# A helical minibinder on the surface of a folate-pathway kinase

The starting design was a 64-residue minibinder that lay with its first and fourth helices against 2-amino-4-hydroxy-6-hydroxymethyldihydropteridine pyrophosphokinase from Bacteroidota. Nothing was measured in a lab: the structures were predicted, and every effect was judged by computation.

Target: MSEIKSIWLLTGSNLGDRQACLERAARDIQVTIGRLVRASALYETEAWGVENQPDYYNQALEIWTALPPTEVLARLHEIEHNLGRVRQTRWGSRVIDIDLLFYAGEIVDTPELQVPHPRIQKRNFVLVPMAEIAPDLIHPIFKKTIKTLLEESDDPCKVRKARVPVFPGSDG

Starting binder: MEKANEKELELAQKMLELAKEGYSPEEAREKVEEYADKNPEFKKLPDYEGLMESLFKFIKRQLQ

Structure prediction before any mutation:
């Protein structure tokens, strides 16, 4: 294996107990992919004028890993499959999406793997939580920080911190 | 805080490097603890013993 690197993931859920789904995904990520270094707050994206679609919760995560990008992607897919397989049972499983946003400063563009994840610069539901935990991270293609990409964004999508219960001593 | 993360990463990276050189994860942890003993700034990290345990678990998982 190689050097330990920082990677950034986006988790998302729009069904059922969204907070519990994101918490489960973060635990599975730590078991199979790497050490959690930072997590953003949970953010809610409004479902604009659409049919009764539930809002997404999204969370950005910074992870340390020694795994190569293709292995990270494979393990992300396994986590999504396992959590989605539970949702696909008639007993009410939950849906989770996990995207690999950045793998250190690397650029990979193959049919199987695209990092940085495409269209980050156009999506406030990515930029807002990422700006909380990594405002100075430089997008290796656009050569701009996450903070600058968010400032320049013309995405009309409204993103706000989700109001979730916290326990004493949990300031995050 | 960022200095604490840099020190954590330094310990984690040394542990990984030792394991890649052929030491067992347990031996690598012992050697990293010896390394950290020679540098008092590591002992200033919050909950140093808990940190070393969590890094050990992380590295073991990465090697599997």
């Amino acid at each position: 294996m190689s050097e330990i690197k920082s990677i950034w993931l986006l988790t998302g859920s729009n069904l059922g107990d969204r907070q519990a789904c994101l918490e489960r995904a973060a635990r599975d990520i730590q078991v199979t992919i790497g050490r959690l270094v930072r997590a953003s707050a949970l953010y809610e994206t409004e479902a604009w004028g659409v049919e009764n679609q539930p809002d997404y919760y999204n969370q950005a995560l910074e992870i340390w890993t020694a795994l190569p990008p293709t292995e990270v992607l494979a393990r992300l897919h396994e986590i999504e499959h396992n959590l989605g397989r539970v949702r696909q049972t008639r007993w009410g499983s939950r849906v989770i999406d996990i995207d690999l946003l950045f793998y250190a400063g690397e650029i990979v563009d193959t049919p199987e793997l695209q990092v940085p994840h495409p269209r980050i610069q156009k999506r406030n539901f990515v930029l807002v939580p990422m700006a909380e935990i990594a405002p100075d991270l430089i997008h290796p293609i656009f050569k701009k920080t996450i903070k600058t990409l968010l400032e320049e964004s013309d995405d009309p999508c409204k993103v706000r911190k989700a109001r979730v219960p916290v326990f004493p001593g949990s300031d995050g | 805080m960022e200095k604490a993360n840099e020190k954590e990463l330094e310990l984690a990276q040394k542990m990984l490097e030792l394991a890649k050189e052929g030491y067992s994860p347990e031996e690598a942890r012992e050697k990293v603890e010896e390394y950290a003993d020679k540098n008092p700034e590591f002992k200033k990290l919050p909950d140093y013993e808990g940190l070393m345990e969590s890094l050990f678990k992380f590295i073991k998982r990465q090697l599997q």

On binder helix 1, Glu8, Leu9, Gln13 and Leu16 covered the target's Trp64 and its N-terminal stretch around Ile4. On helix 4, Phe58 nestled among the target's Ile4, Gly34, Arg35 and Trp64, flanked by binder Ser54, Leu55, Arg61 and Gln62. Each mutant was made from the best design so far, the incumbent, and compared with it.

## Around the target's Trp64

The first mutant had glutamate in place of Asn5, lysine in place of Leu9 and glutamate in place of Lys57. Asn5 had grazed the target's Val37 and Trp64, Leu9 had rested on its Ile4 and Trp64, and Lys57 had no steady partner. The set was expected to help and became the incumbent. Glu5 leaned on the target's Trp64 and formed a salt bridge with its Arg38, despite the like charge of its Glu62 nearby. Lys9 preserved the leucine's contacts, presumably through its hydrocarbon stem, and binder Lys20 gained a hydrogen bond to the target's Ser2. The salt bridge was a plausible, though unisolated, cause.

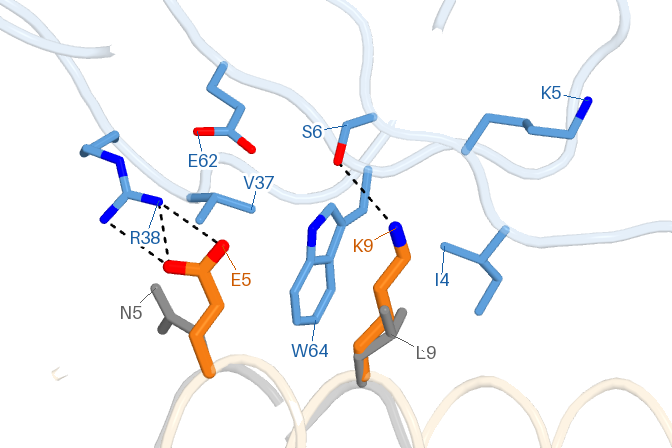
Lysine for Leu9 and glutamate for Asn5 near the target's Ile4, Arg38 and Trp64, with old side chains gray, new ones orange and target residues blue. In every panel, a dashed line is a polar contact in that particular model; the text follows the consensus of the predictions, so the two can differ.

Next came aspartate in place of Glu8, methionine in place of Glu17 and tyrosine in place of Phe58. Glu8 had lain on the target's Trp64, Glu17 had brushed its Met1, and Phe58 had occupied the middle of the site. By the model, this mutant was far less likely to bind. It had no reliable pose to inspect, but aspartate has less reach, and tyrosine's hydroxyl may have lacked room or a partner.

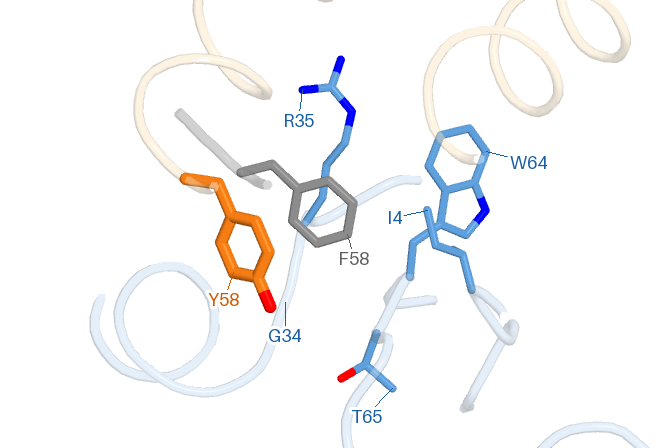
Tyrosine for Phe58, overlaid on the incumbent's pose, among the target's Ile4, Gly34, Arg35 and Trp64.

The third mutant put methionine in place of Glu8, tryptophan in place of Lys9, phenylalanine in place of Ala12 and tryptophan in place of Ser54. Glu8 and Lys9 had shared the target's Trp64, Lys9 and, faintly, Ala12 had met its Ile4, and Ser54 had hydrogen-bonded to its Arg35. These mutations were expected to hurt badly. No convincing complex emerged, perhaps because so many rings held the helices off the surface.

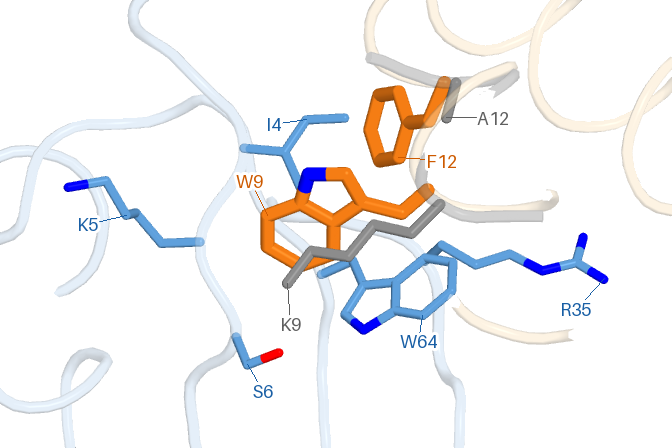
Tryptophan for Lys9 and phenylalanine for Ala12 near the target's Ile4, Arg35 and Trp64.

## Polar contacts and packing along the helices

Asparagine in place of Glu5 came with phenylalanine in place of Ser54 and serine in place of Gln62. Glu5 and Ser54 had engaged the target's Arg38 and Arg35, while Gln62 had hydrogen-bonded to its Thr65 and the backbone of its Ile33 and Ala66. The model made binding much less likely and could not place the mutant confidently. Losing the charge, the hydroxyl and the long amide together probably left too little polar anchoring.

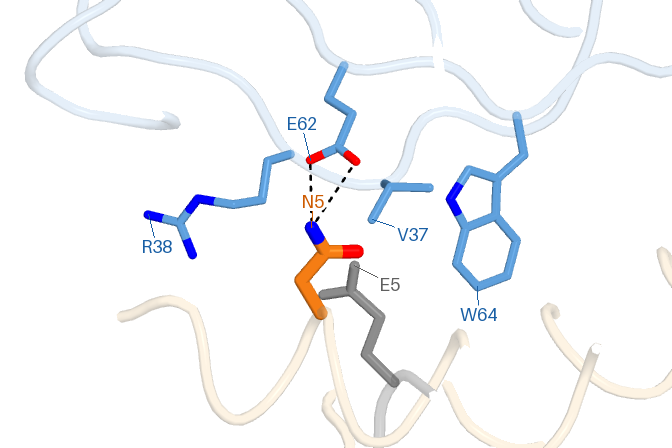
Asparagine for Glu5 near the target's Val37, Arg38, Glu62 and Trp64.

Another mutant carried leucine in place of Glu8, alanine in place of Lys9 and phenylalanine in place of Arg61. Glu8 and Lys9 had covered the target's Trp64, Lys9 also its Ile4, and Arg61 had skimmed its Gln30 and Val31. A large loss was expected. The pose was uncertain, though alanine would be too short to supply the packing that leucine and lysine had both given at position 9.

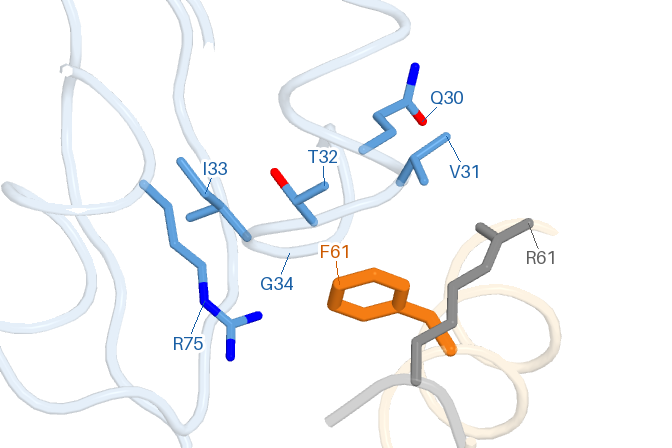
Phenylalanine for Arg61 beside the target's Gln30, Val31 and Thr32.

Then lysine went in place of Glu5, phenylalanine in place of Glu8 and arginine in place of Gln13. The glutamates had met the target's Arg38 and Trp64, and Gln13 had hydrogen-bonded to the backbone of its Ser2 and Ile4. This too was expected to hurt greatly. With no dependable structure, one suspect was the charge reversal, which would set a lysine against the target's Arg38.

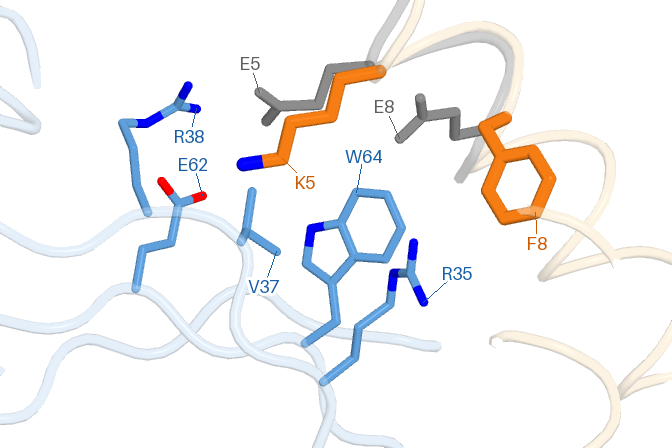
Lysine for Glu5 and phenylalanine for Glu8, overlaid on the incumbent's pose, near the target's Arg38 and Trp64.

On helix 4, aspartate in place of both Ser54 and Leu55 joined isoleucine in place of Phe58 and threonine in place of Gln62. Ser54 and Leu55 had held the target's Arg35, Phe58 had filled the centre, and Gln62 had bonded around the target's Thr65. Binding became far less likely, by the model, and the docking was unresolved. Any attraction between the aspartates and the arginine apparently could not offset the lost packing and reach.

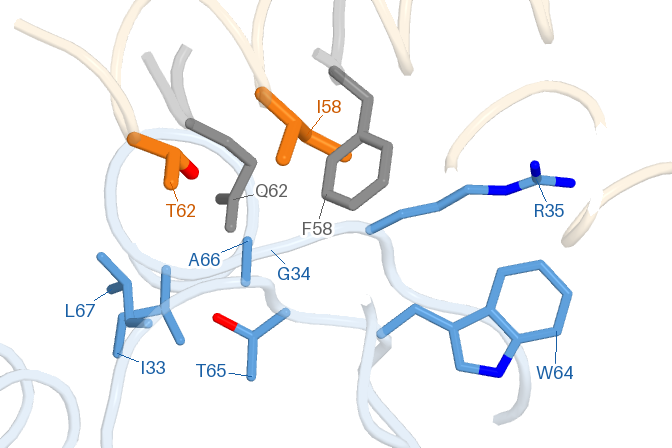
Isoleucine for Phe58 and threonine for Gln62 near the target's Gly34, Arg35, Trp64 and Thr65.

The following mutant had serine in place of Glu2, glutamine in place of Glu8 and valine in place of Ile59. Glu2 had made no lasting contact, Glu8 had rested on the target's Trp64, and Ile59 had just reached its Ile4. It was more likely to bind, by the model, and took over as incumbent. Gln8 stayed on the tryptophan, while the serine and valine had no steady partners. Binder Lys9 gained a hydrogen bond to the backbone of the target's Ile4, and Gln13 shifted its packing from the target's Glu3 to Ile4. Binder Glu5 drew away from the target's Glu62 and Trp64. Helix 1 may simply have seated better, with no single mutation clearly responsible.

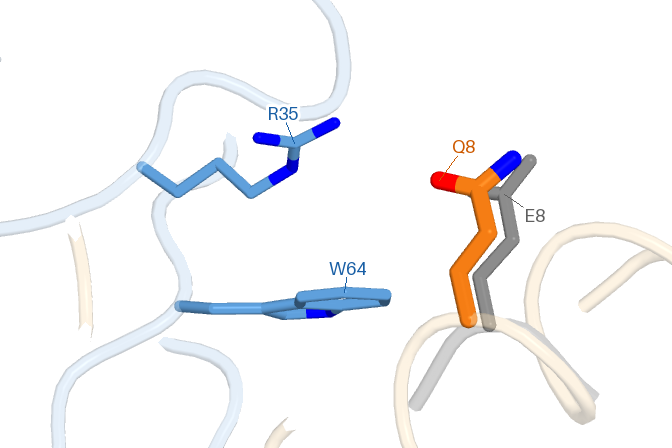
Glutamine for Glu8 beside the target's Arg35 and Trp64.

## The target's N-terminal stretch and Arg35

Methionine in place of Lys14, tyrosine in place of Leu16 and alanine in place of Lys44 followed. Of these, only Leu16 had a steady contact, with the target's Ile4. The combination was expected to hurt. Tyr16 lay against the target's Ala66 instead, as did binder Gln62, and binder Lys20 lost its hydrogen bond to the target's Ser2. The larger ring may have loosened the hold on the target's N-terminus.

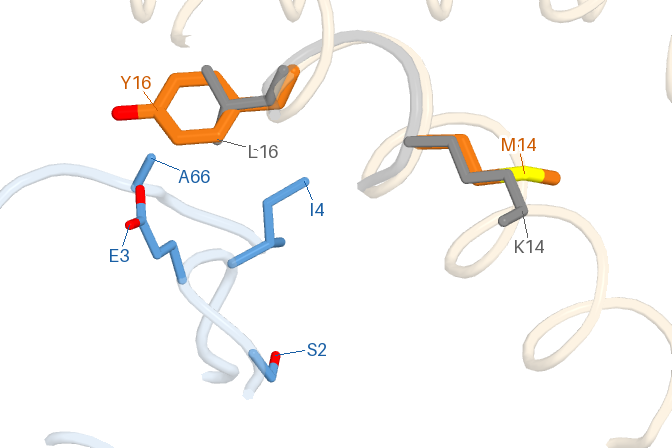
Tyrosine for Leu16 and methionine for Lys14, with the target's Ser2, Ile4 and Ala66.

Asparagine in place of Glu17 was tried with aspartate in place of Glu33 and serine in place of Ala36. Glu17 had grazed the target's Met1, and the other two, on helix 2, had no steady contacts. The mutant was about as likely to bind, by the model, and the incumbent stayed. Asn17 only brushed the target's Ser2, so the interface had probably changed little.

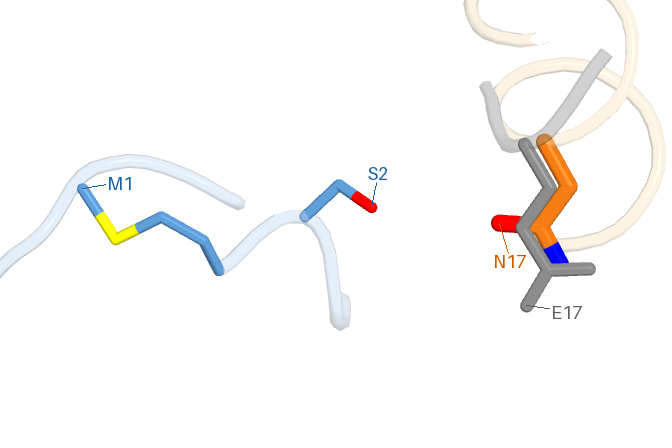
Asparagine for Glu17 near the target's Met1 and Ser2.

The next set was methionine in place of Gln13, aspartate in place of Leu55 and tyrosine in place of Arg61. Gln13 had bonded to the target's N-terminal backbone, Leu55 had lain along its Arg35, and Arg61 had touched its Val31. These were expected to do great harm, and no trustworthy pose remained. Methionine cannot reproduce an amide's hydrogen bonds, and aspartate would offer little of leucine's packing, so either could have contributed.

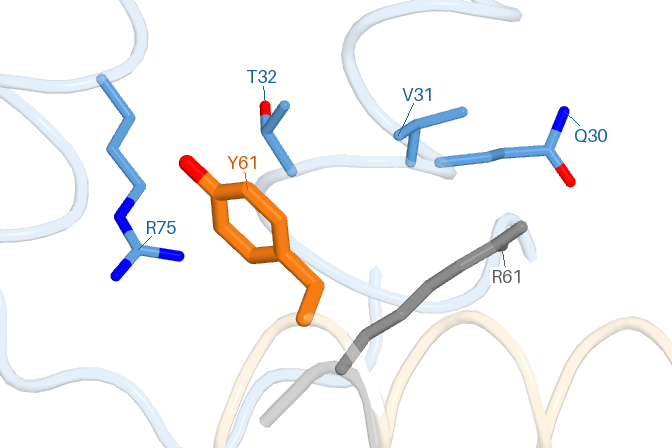
Tyrosine for Arg61 near the target's Gln30, Val31 and Thr32.

Glutamine in place of Ser54, tryptophan in place of Phe58 and isoleucine in place of Arg61 altered the contacts with the target's Arg35, the central patch and the target's Val31, respectively. By the model, the mutant was less likely to bind. Gln54 still bonded to the arginine, now joined by binder Gln8, and Ile61 spread over the target's Val31, Thr32 and Ile33. Trp58 hydrogen-bonded to the backbone of the target's Trp64 but no longer packed against that residue. Binder Lys9 lost its backbone bond, Leu16 slid from the target's Ile4 to Ser2, and Leu55 left the target's Arg35. The bigger ring may have bought new contacts at the expense of the existing fit.

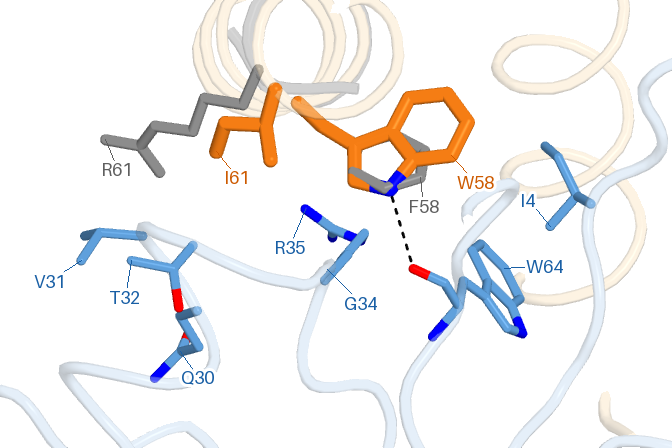
Tryptophan for Phe58 and isoleucine for Arg61 near the target's Ile4, Val31, Arg35 and Trp64.

Glutamate then returned in place of Gln8, with methionine in place of Lys9 and leucine in place of Pro25. Gln8 and Lys9 had covered the target's Trp64, Lys9 had also packed against and bonded to its Ile4, and Pro25 had no steady partner. Little change was expected, and the incumbent stood. Glu8 and Met9 kept the packing, though the backbone bond vanished. This suggested that suitable length and shape mattered more than charge at these positions.

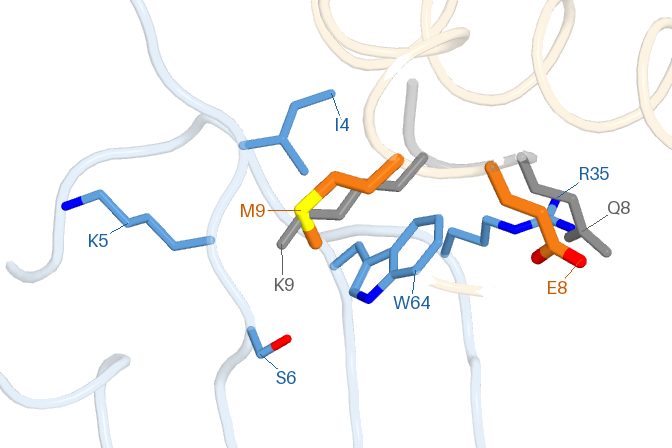
Methionine for Lys9 and glutamate for Gln8 near the target's Ile4 and Trp64.

## The central patch and its flanks

One mutant combined lysine in place of Glu5, tryptophan in place of Leu16, proline in place of Glu17 and leucine in place of Arg61. The old residues had met the target's Arg38, Ile4, Met1 (lightly) and Val31, in that order. Its modelled chance of binding fell steeply, leaving no credible pose. Charge repulsion, crowding at position 16 and a proline within helix 1 were all possible causes.

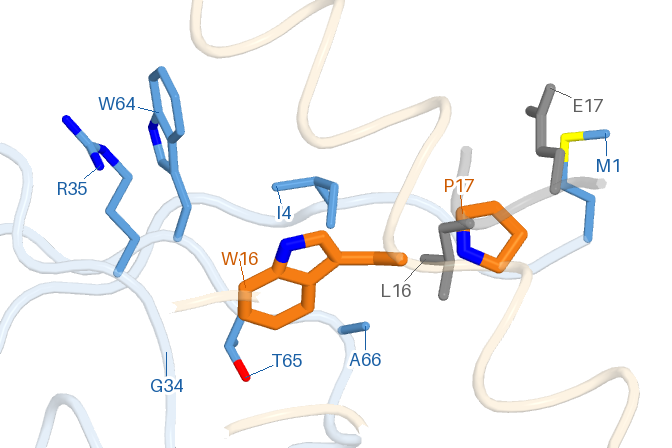
Tryptophan for Leu16 and proline for Glu17 near the target's Met1, Ile4 and Ala66.

Another had asparagine in place of Glu5, aspartate in place of Gln13, tyrosine in place of Phe58 and lysine in place of Gln62. Glu5 had made the salt bridge, both glutamines had bonded to target backbone, and Phe58 had packed centrally. The mutations were expected to hurt severely. The model found no firm arrangement, plausibly because neither aspartate nor lysine can both donate and accept hydrogen bonds as glutamine does.

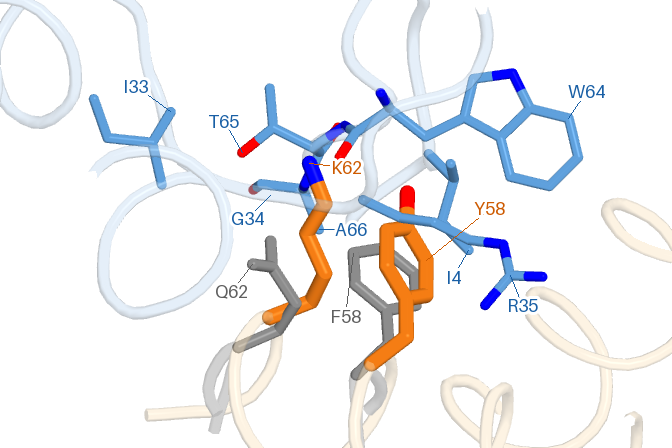
Tyrosine for Phe58 and lysine for Gln62, overlaid on the incumbent's pose, near the target's Ile33, Trp64, Thr65 and Ala66.

Lysine in place of Glu5 and tyrosine in place of Phe58 recurred, now with glutamate in place of Gln8 and isoleucine in place of Gln13. Glu5 had paired with the target's Arg38, Gln8 and Phe58 had shared its Trp64, and Gln13 had bonded to its N-terminal backbone. The mutant was much less likely to bind, by the model, and its placement was unclear. Glu8 had been tolerated before, so suspicion fell on the other three.

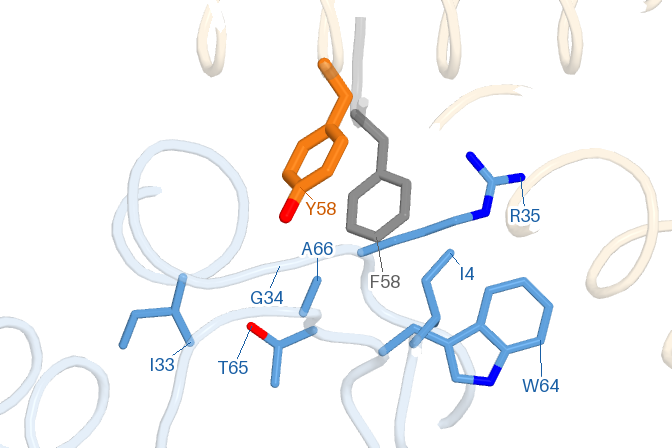
Tyrosine for Phe58, overlaid on the incumbent's pose, beside the target's Ile4, Gly34, Arg35 and Trp64.

Asparagine in place of Glu17 also recurred, with glutamine in place of Lys20, isoleucine in place of Pro25 and arginine in place of Lys43. Glu17 had skimmed the target's Met1, Lys20 had touched and hydrogen-bonded to its Ser2, and the others had no steady contacts. The set was expected to help and became the incumbent. Asn17 settled against the target's Met1, Gln20 bonded to both the side chain and backbone of its Ser2, and binder Leu16 added contact with that serine. Ile25 and Arg43 stayed clear of the target. Since Asn17 had earlier come with no gain, Gln20 was an attractive but unproven explanation.

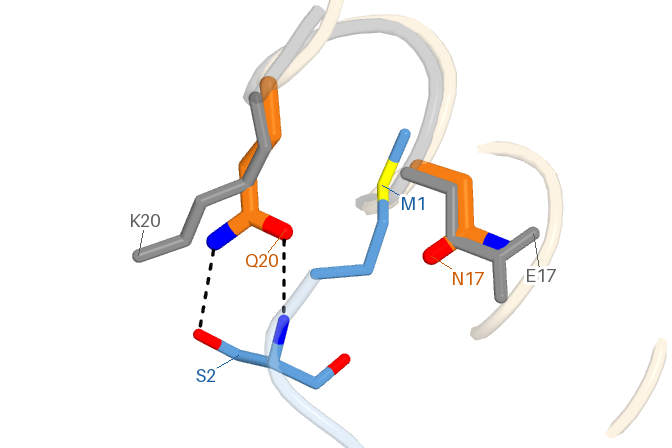
Glutamine for Lys20 and asparagine for Glu17 beside the target's Met1 and Ser2.

## What this surface wants

That mutant was the best overall, with a confidently predicted interface, and was far more likely to bind than the starting design, by the model.

Final binder: MSKAEEKQKELAQKMLNLAQEGYSIEEAREKVEEYADKNPEFRKLPDYEGLMESLFEFVKRQLQ

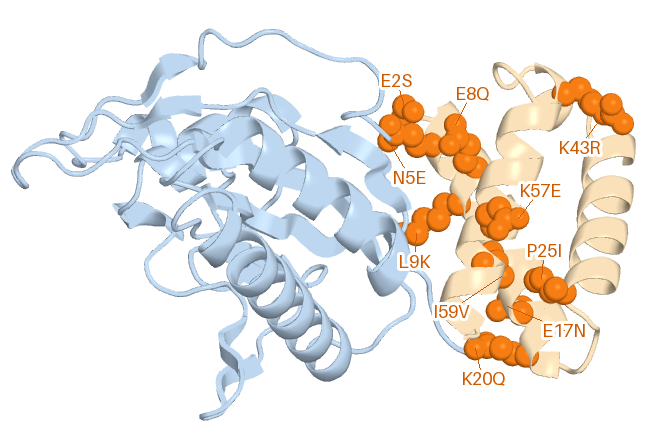
The final complex, with the target pale blue, the binder pale orange and side chains that differ from the start as orange spheres.

Because mutations always came in groups, the preferences at each position were inferences. The predictions favored a compact hydrophobic centre: binder Phe58 among the target's Ile4, Gly34, Arg35 and Trp64, Leu16 on its Ile4, and Leu55 along its Arg35. Binder position 8 accepted glutamine or glutamate against the target's Trp64, and position 9 accepted lysine, methionine or leucine across its Ile4 and Trp64.

Around that centre, the predictions favored glutamate at binder position 5 facing the target's Arg38, serine at 54 bonding to its Arg35, and glutamines at 13, 20 and 62 reaching exposed target backbone. They disfavored combinations that removed or reversed the charge at 5, replaced Gln13, Phe58 or Gln62, put aspartate at 55, or crowded new aromatic rings into the interface.